The surface that this minibinder covers on a putative peptidoglycan binding protein from Ruminococcus flavefaciens has two main parts: a hydrophobic helix near the N-terminus, and a patch where a later helix meets neighbouring loops.

Target sequence: MNNVIKRVSAFVMAFTLLGTGTVITKNILPKSDTTIVADAAVHPEYSNGYTPDDQEFWYGAPVGYENFYIGSYGTKVAWIQKAIKYLVGYPMPIDGSYGNQTYQAVSYFQKLVNTLMKKRGYYPFQPLTVDGVYGPNTHFAMKEMLKNGDKFGIQHCGW

Starting binder, 67 residues: MFEFDENGNLIKVEGASDEEIFSFVQTAVETLPKETAKRIFERLKEMNIDPQLLTAIYNLILIKFGD

Folding the sequences together gives this model.
Amino acid sequence: MNNVIKRVSAFVMAFTLLGTGTVITKNILPKSDTTIVADAAVHPEYSNGYTPDDQEFWYGAPVGYENFYIGSYGTKVAWIQKAIKYLVGYPMPIDGSYGNQTYQAVSYFQKLVNTLMKKRGYYPFQPLTVDGVYGPNTHFAMKEMLKNGDKFGIQHCGW
Amino acid sequence: MFEFDENGNLIKVEGASDEEIFSFVQTAVETLPKETAKRIFERLKEMNIDPQLLTAIYNLILIKFGD
């Protein structure tokens, strides 16, 4: 019996149990509501091509004193999703709805920021609380990472 | 979707969404040895997946293993 096969089988079972599900698809008629981001949250700038140096990238960004968490919605949530996807590539829908995927993406971002700061010894702000809540401290970190990502040592694989 | 050879090496990823690929690696870093998870990353890098997704996977490994 092959130990590698056992490990792969256990991995597949764990993958299934985590509820990630395999998309099977058929797609002649997308009867799905793989709907676009809510009409008010649709922004051309997250469709590609815009970078943090472009003013259009920042359209709809949070003001900086606000908190966003599970249940939040709107254009500012869509911006948060776009910014995380642009900065770190985290795969989630940009739908303006702060659900579990957005919560996990924000947690991931907070962890990554703390990891990069520690690795580089560069602390322009205090390490973030990893709580999946997008508040003023997380937004400040997002702005710093988007503006000065090279100082944090962020890496993009061919992007 | 995910295809493995007889030795358990990942050789093909077809029809999987970006979310499915990310979840696959997320599970791998939690359940498999570090070197096995890194080997999966190297295989994905060779498969011409979306560079943004590949970046997210790299950072996932960095968060978990520190390198």
């Amino acid at each position: 019996m092959n130990n590698v096969i056992k490990r792969v089988s256990a991995f597949v079972m764990a993958f299934t149990l985590l509820g990630t599900g395999t998309v099977i698809t058929k797609n002649i008629l997308p009867k799905s509501d793989t709907t676009i981001v809510a009409d008010a949250a649709v922004h051309p700038e997250y469709s590609n091509g815009y970078t943090p140096d472009d003013q259009e990238f920042w359209y709809g960004a949070p003001v900086g004193y606000e908190n966003f968490y599970i249940g939040s919605y709107g254009t500012k949530v869509a911006w948060i999703q776009k910014a995380i996807k642009y900065l770190v590539g985290y795969p989630m829908p940009i739908d303006g709805s702060y659900g579990n995927q957005t919560y996990q993406a924000v947690s991931y971002f907070q962890k990554l920021v703390n990891t990069l700061m520690k690795k580089r010894g560069y602390y322009p702000f205090q390490p973030l609380t990893v709580d999946g809540v997008y508040g003023p401290n997380t937004h400040f970190a997002m702005k710093e990472m988007l503006k000065n990502g090279d100082k944090f040592g962020i890496q993009h694989c061919g992007w | 979707m995910f295809e493995f050879d007889e030795n358990g090496n990942l050789i093909k990823v077809e029809g999987a969404s970006d979310e499915e690929i990310f979840s696959f690696v997320q599970t791998a870093v939690e359940t498999l040895p570090k070197e096995t998870a890194k080997r999966i990353f190297e295989r994905l890098k060779e498969m011409n997946i979306d560079p943004q997704l590949l970046t997210a996977i790299y950072n996932l490994i960095l968060i978990k293993f520190g390198d």

Binder helix 1 lies against F11 and F15 of the target's N-terminal helix and also reaches target Y90, P91 and Y108. Binder helix 3 covers target Y108 to T115 and the loop around Q155. All structures and binding changes here come from computation, not from laboratory measurement. Each mutant is made from, and compared with, the best design so far, called the incumbent.

## Mutant 1

Scoring of F4R, S17F and T31M places the mutant far below the starting design, with no reliable pose. Binder F4 originally rests on target V8, while S17 and T31 make little or no contact. A charged arginine plausibly suits that nonpolar spot poorly, though its effect is not isolated.

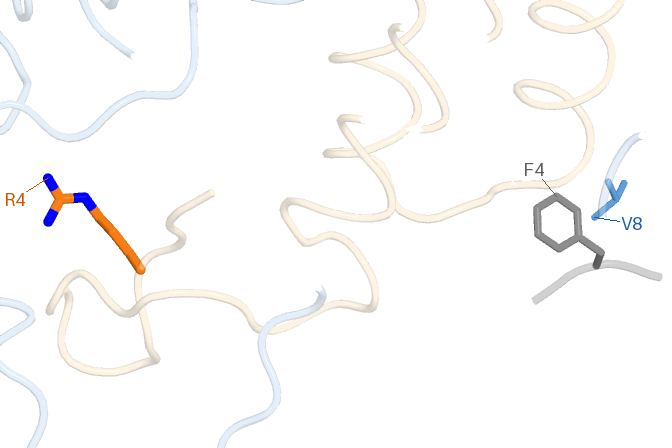
F4R overlaid on the earlier pose near target V8, with the old side chain gray, the new one orange and target residues blue. In every panel, a dashed line is a polar contact in that particular model; the description keeps to bonds found in a majority of the models.

## Mutant 2

The model estimates that M1V, N7D and Q52K diminish binding. Binder Q52 hydrogen-bonds to the backbone of target K85 and lies against G89; lysine trades both for contact with target W159. The other two positions are peripheral. The pose shifts and binder P33 leaves target R7, so the cost may extend beyond the lost bond.

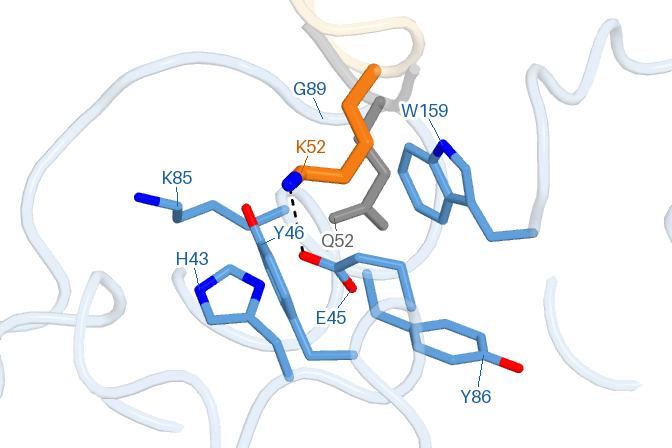
Q52K with target K85, G89 and W159.

## Mutant 3

The N7D, Q52K and T55Y mutant is expected to keep about the incumbent's affinity. Binder T55 bonds to the backbone of target C157; tyrosine bonds to that of Q155 instead and reaches V88 and I154. Binder K52 now meets target C157, while binder P33 and Y58 lose packing as the pose shifts. Gains and losses may roughly cancel, and the starting design stays.

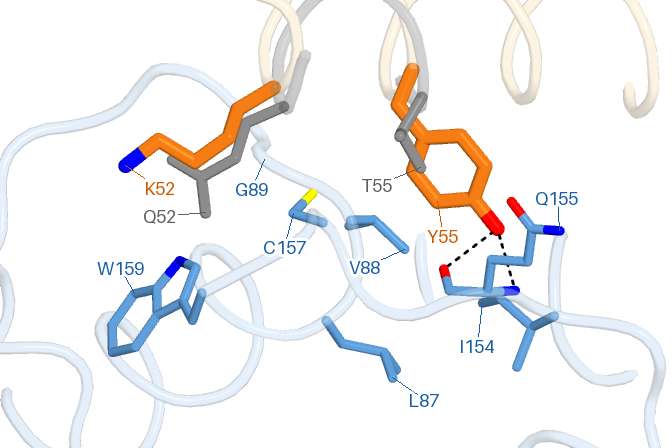
T55Y and Q52K with target V88, I154, Q155 and C157.

## Mutant 4

The P33I and N59K mutant is predicted to bind far worse, and cannot be placed with confidence. In the incumbent, binder P33 contacts target R7, and binder N59 contacts target L112. Removing proline may loosen its loop, while lysine brings a charge toward a leucine.

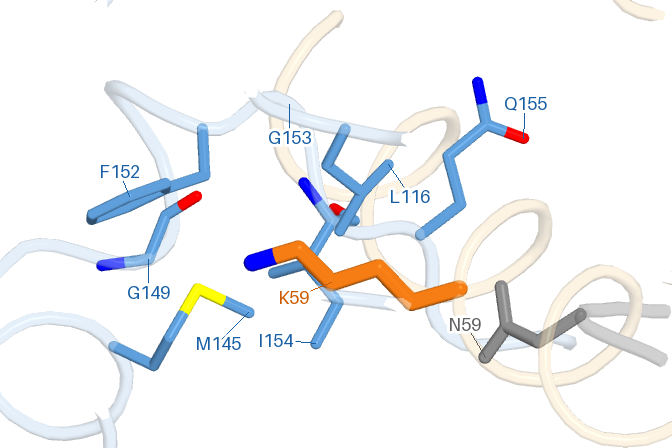
N59K overlaid on the earlier pose near target L116, I154 and Q155.

## Mutant 5

Scoring puts E6F, T27E and N59K far below the incumbent, leaving the pose uncertain. Binder E6 only grazes the target, but T27 sits on target F11, an unpromising partner for a carboxylate. Two large losses now include N59K, which casts suspicion on it without isolating it.

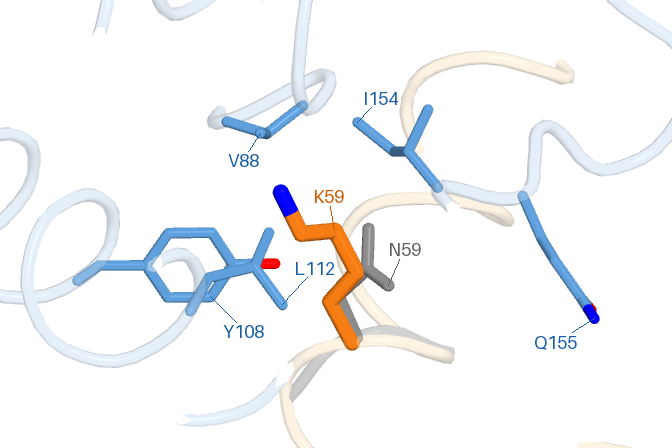
N59K overlaid on the earlier pose near target Y108, L112 and Q155.

## Mutant 6

By the model's estimate, N7D, A28L and L60Q weaken binding, and no dependable pose emerges. Binder A28 already touches target F11, so leucine may crowd it. Binder L60 lies on target Y108, where glutamine would offer the ring a less hydrophobic partner.

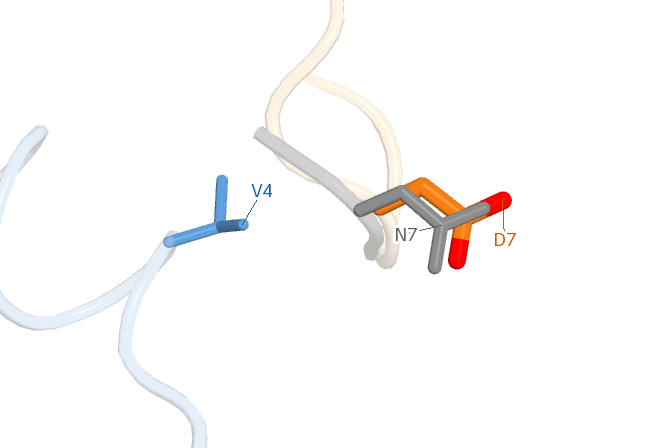
N7D overlaid on the earlier pose near target V4.

## Mutant 7

The M1E, L32W and L62F mutant is expected to lose affinity, and its placement is unresolved. Binder L32 fits against target R7 and F11, where tryptophan may be too bulky. Binder L62 contacts target T115, and binder M1 is marginal. The three effects cannot be separated.

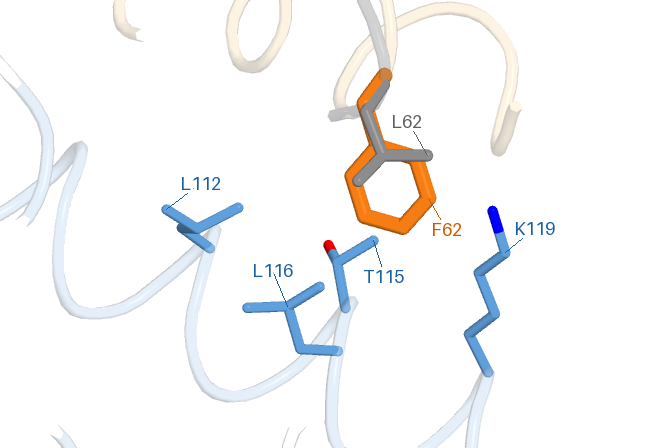
L62F overlaid on the earlier pose near target L112, T115, L116 and K119.

## Mutant 8

The T36E, T55V and L62F mutant is predicted to bind better and becomes the incumbent. Where binder L62 meets only target T115, phenylalanine spans L112, T115, L116 and K119. Binder V55 gives up threonine's hydrogen bond but fits against target V88, H156 and C157, while E36 merely brushes target V4. The pose shifts, and binder N59 gains a bond to the backbone of target Q155.

Broader hydrophobic packing is a likely explanation. The result also suggests that the loss in mutant 7 does not stem from L62F alone.

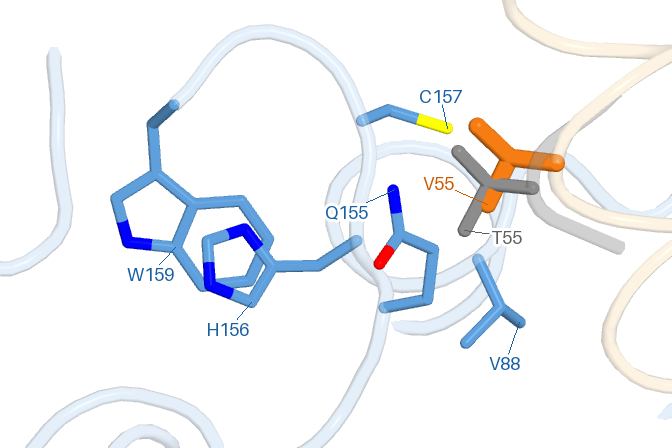
T55V with target V88, H156 and C157.

## Mutant 9

Scoring of A56I, F62L and I63L places the mutant far below the new incumbent, without a trustworthy pose. The backbone of binder A56 hydrogen-bonds to target V88 and Y108, a close approach that isoleucine could obstruct. F62L removes the broadly packed ring, and I63L reshapes a side chain fitted against target Y108, K111 and L112.

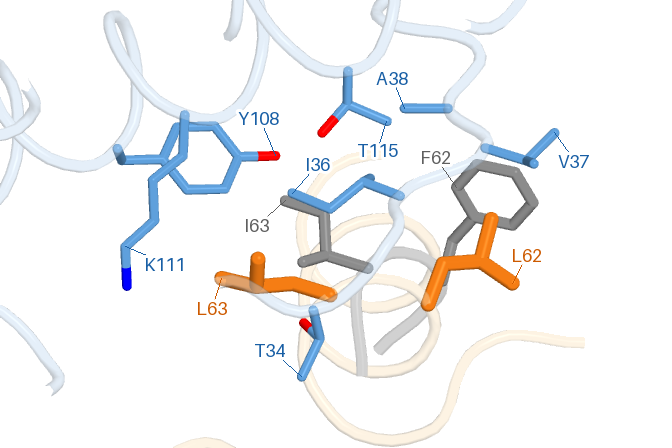
I63L and F62L with target I36, Y108, K111 and T115.

## Mutant 10

The model estimates that E20N, A56K and L60F sharply diminish binding, and it finds no convincing pose. Binder E20 has no lasting contact, but A56 and L60 both adjoin target Y108. Enlarging them may hold helix 3 away from the surface.

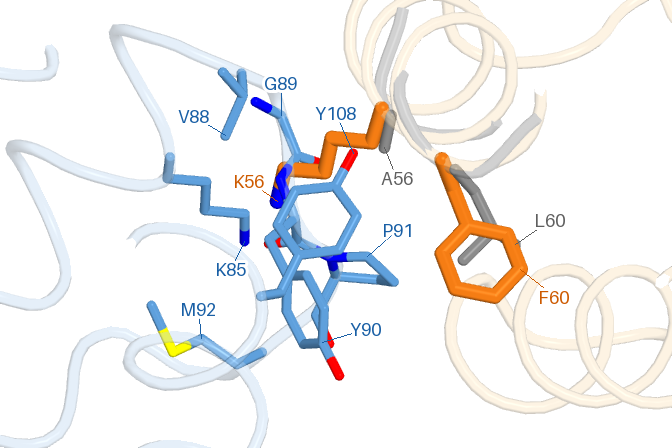
A56K and L60F overlaid on the earlier pose near target V88, G89 and Y108.

## Mutant 11

The E36N and Q52S mutant is expected to gain affinity, and both replacements carry forward. Binder N36 hydrogen-bonds to the backbone of target L17, whereas glutamate hardly reaches the target. Binder S52 exchanges packing on target C157 for a hydrogen bond and packing with H43. These short polar side chains may help, but the binder adopts a different pose, so the gain need not be local.

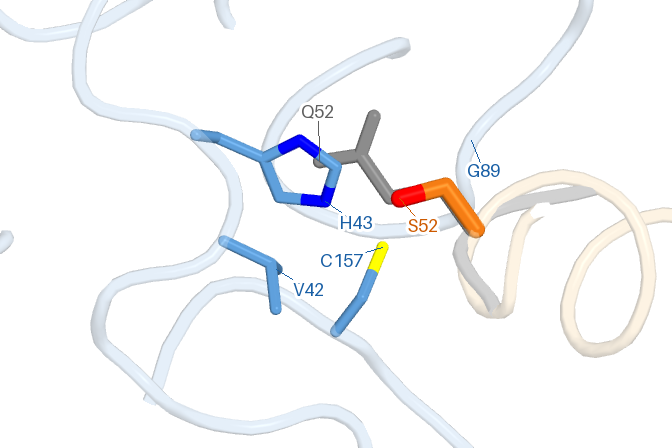
Q52S near target H43 and C157, with the old binder overlaid on the new pose.

## Mutant 12

The N9F, F24M and N59W mutant is predicted to bind far worse, with no settled pose. Tryptophan is much larger than binder N59 and probably cannot preserve its bond to the backbone of target Q155. F24M removes a ring that now rests on target M13 and L17, while binder N9 has no stable contact to lose.

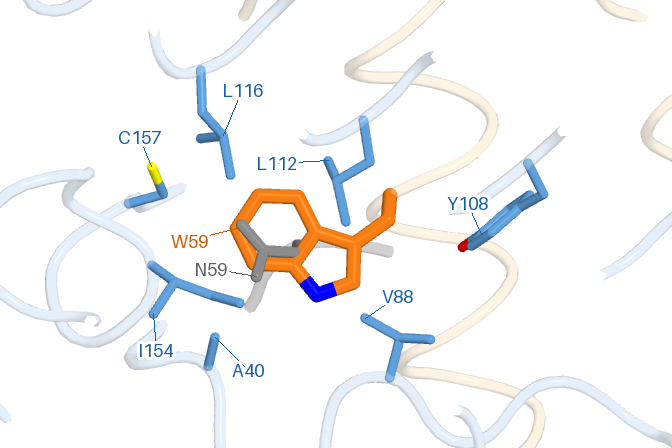
N59W with target V88, Y108, L112 and I154.

## Mutant 13

Scoring ranks F2W, D18Y and V55Y far below the incumbent, and the pose is doubtful. Binder F2 and D18 make little or no contact, whereas V55 nestles against target V88 and H156. Tyrosine might overfill that site, but mutant 3 tolerates it, so any such penalty would depend on the surrounding sequence or pose.

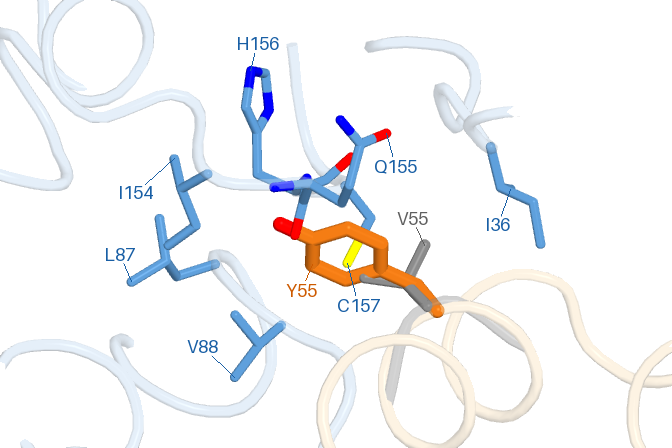
V55Y overlaid on the earlier pose near target I36, V88 and H156.

## Mutant 14

The model estimates that F24L, N36E and P51R boost binding, making this the incumbent. As the pose shifts, binder position 24 moves from target M13 and L17 to F11 and F15. Binder E36 lies against target V8, and R51 only skims target I36. Binder F2 gains packing on target F15, and binder F4 on target F11 and V12.

Both hydrogen bonds acquired in mutant 11 disappear, which suggests that covering this hydrophobic face matters more. Opposite replacements at binder position 36 have each accompanied a gain, so neither residue is clearly preferable.

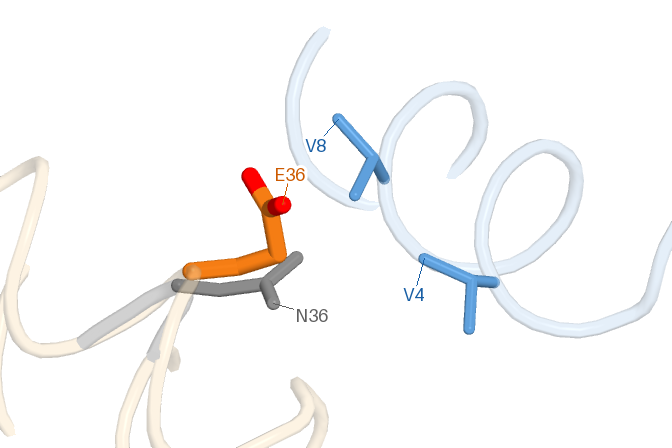
N36E near target V4 and V8, with the old binder overlaid on the new pose.

## Mutant 15

The K34E, F41Y and E42D mutant is expected to lose a great deal of affinity. None of these helix 2 positions holds a target contact before or after. The shifted pose even adds a salt bridge between binder E36 and target R7, so the contacts do not explain the loss.

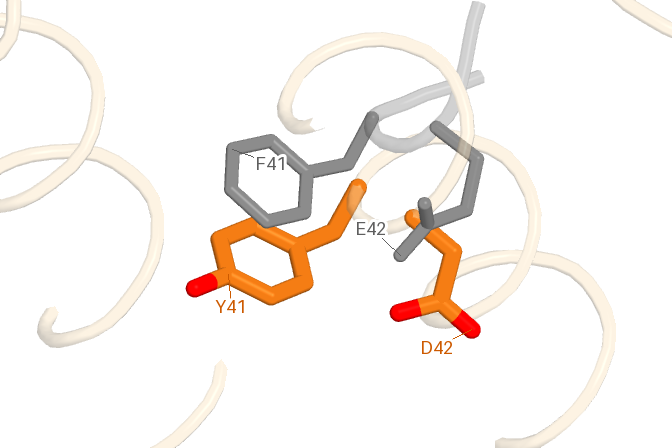
F41Y and E42D, with no target residue close enough to draw.

## Mutant 16

The K34E, K38R and F41Y mutant is predicted to bind worse. Again the pose shifts, and the replaced residues make no persistent contacts that would explain the result. K34E and F41Y recur from mutant 15, so one or both may disturb the binder's own structure.

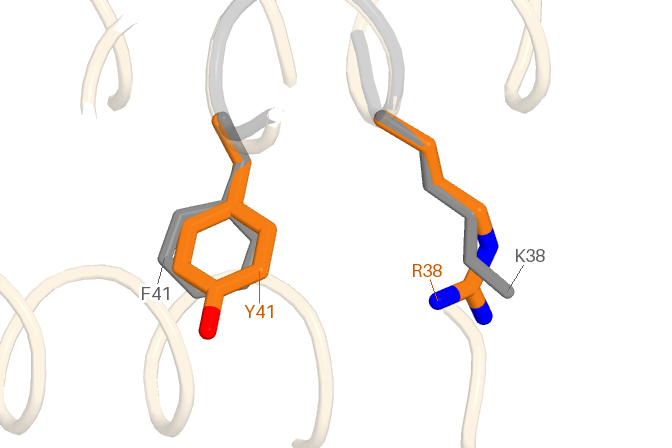
F41Y and K38R, with the old binder overlaid on the new pose and no target residue nearby.

## Mutant 17

Scoring of F4Y, E19R and R43L places the mutant far below the incumbent, with no reliable pose. Tyrosine adds a hydroxyl where binder F4 meets nonpolar target F11 and V12, echoing the polar replacement in mutant 1. E19R reverses a charge beside target P91 and could also contribute. Binder R43 has no regular target partner.

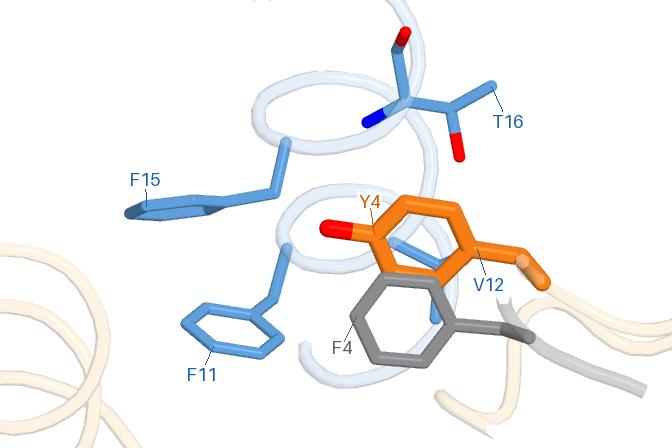
F4Y overlaid on the earlier pose near target F11, V12, F15 and T16.

## The resulting design

The best design is mutant 14, predicted to bind far better than the start, with a confidently modelled interface. Its net replacements are F24L, T36E, P51R, Q52S, T55V and L62F.

Final sequence: MFEFDENGNLIKVEGASDEEIFSLVQTAVETLPKEEAKRIFERLKEMNIDRSLLVAIYNLIFIKFGD

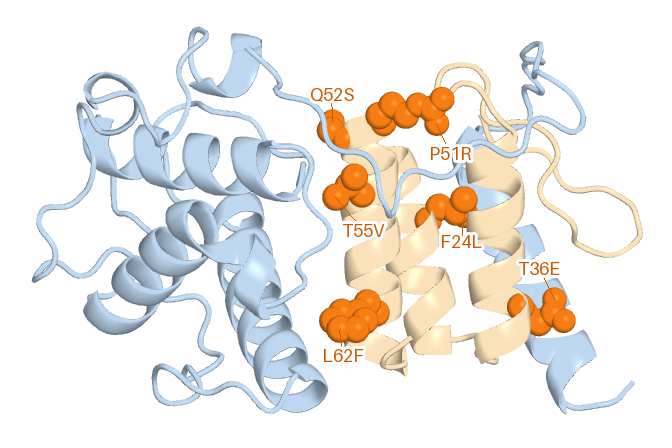
The final complex, with the target pale blue, the binder pale orange and side chains that differ from the start as orange spheres.

The predictions favor hydrophobic coverage of both parts of the site. On the target's N-terminal helix, V8, F11, V12 and F15 are covered by aromatic residues at binder positions 2 and 4, leucines at 24 and 32, and small residues at 27 and 28. Binder F22 supplies a ring against target Y90, P91 and Y108.

Along binder helix 3, they favor a compact valine at 55, an alanine at 56 that lets the backbone approach, and an asparagine at 59 that bonds to the target backbone. Aliphatic L60 and I63 cover target Y108, and an aromatic residue at 62 stretches along target L112 to K119.

They disfavor charge at binder positions 4, 27 and 59, extra bulk at 28, 32, 56 and 59, glutamine or phenylalanine at 60, and the pairing of K34E with F41Y away from the interface. Because every mutant combines replacements, each of these preferences remains an inference.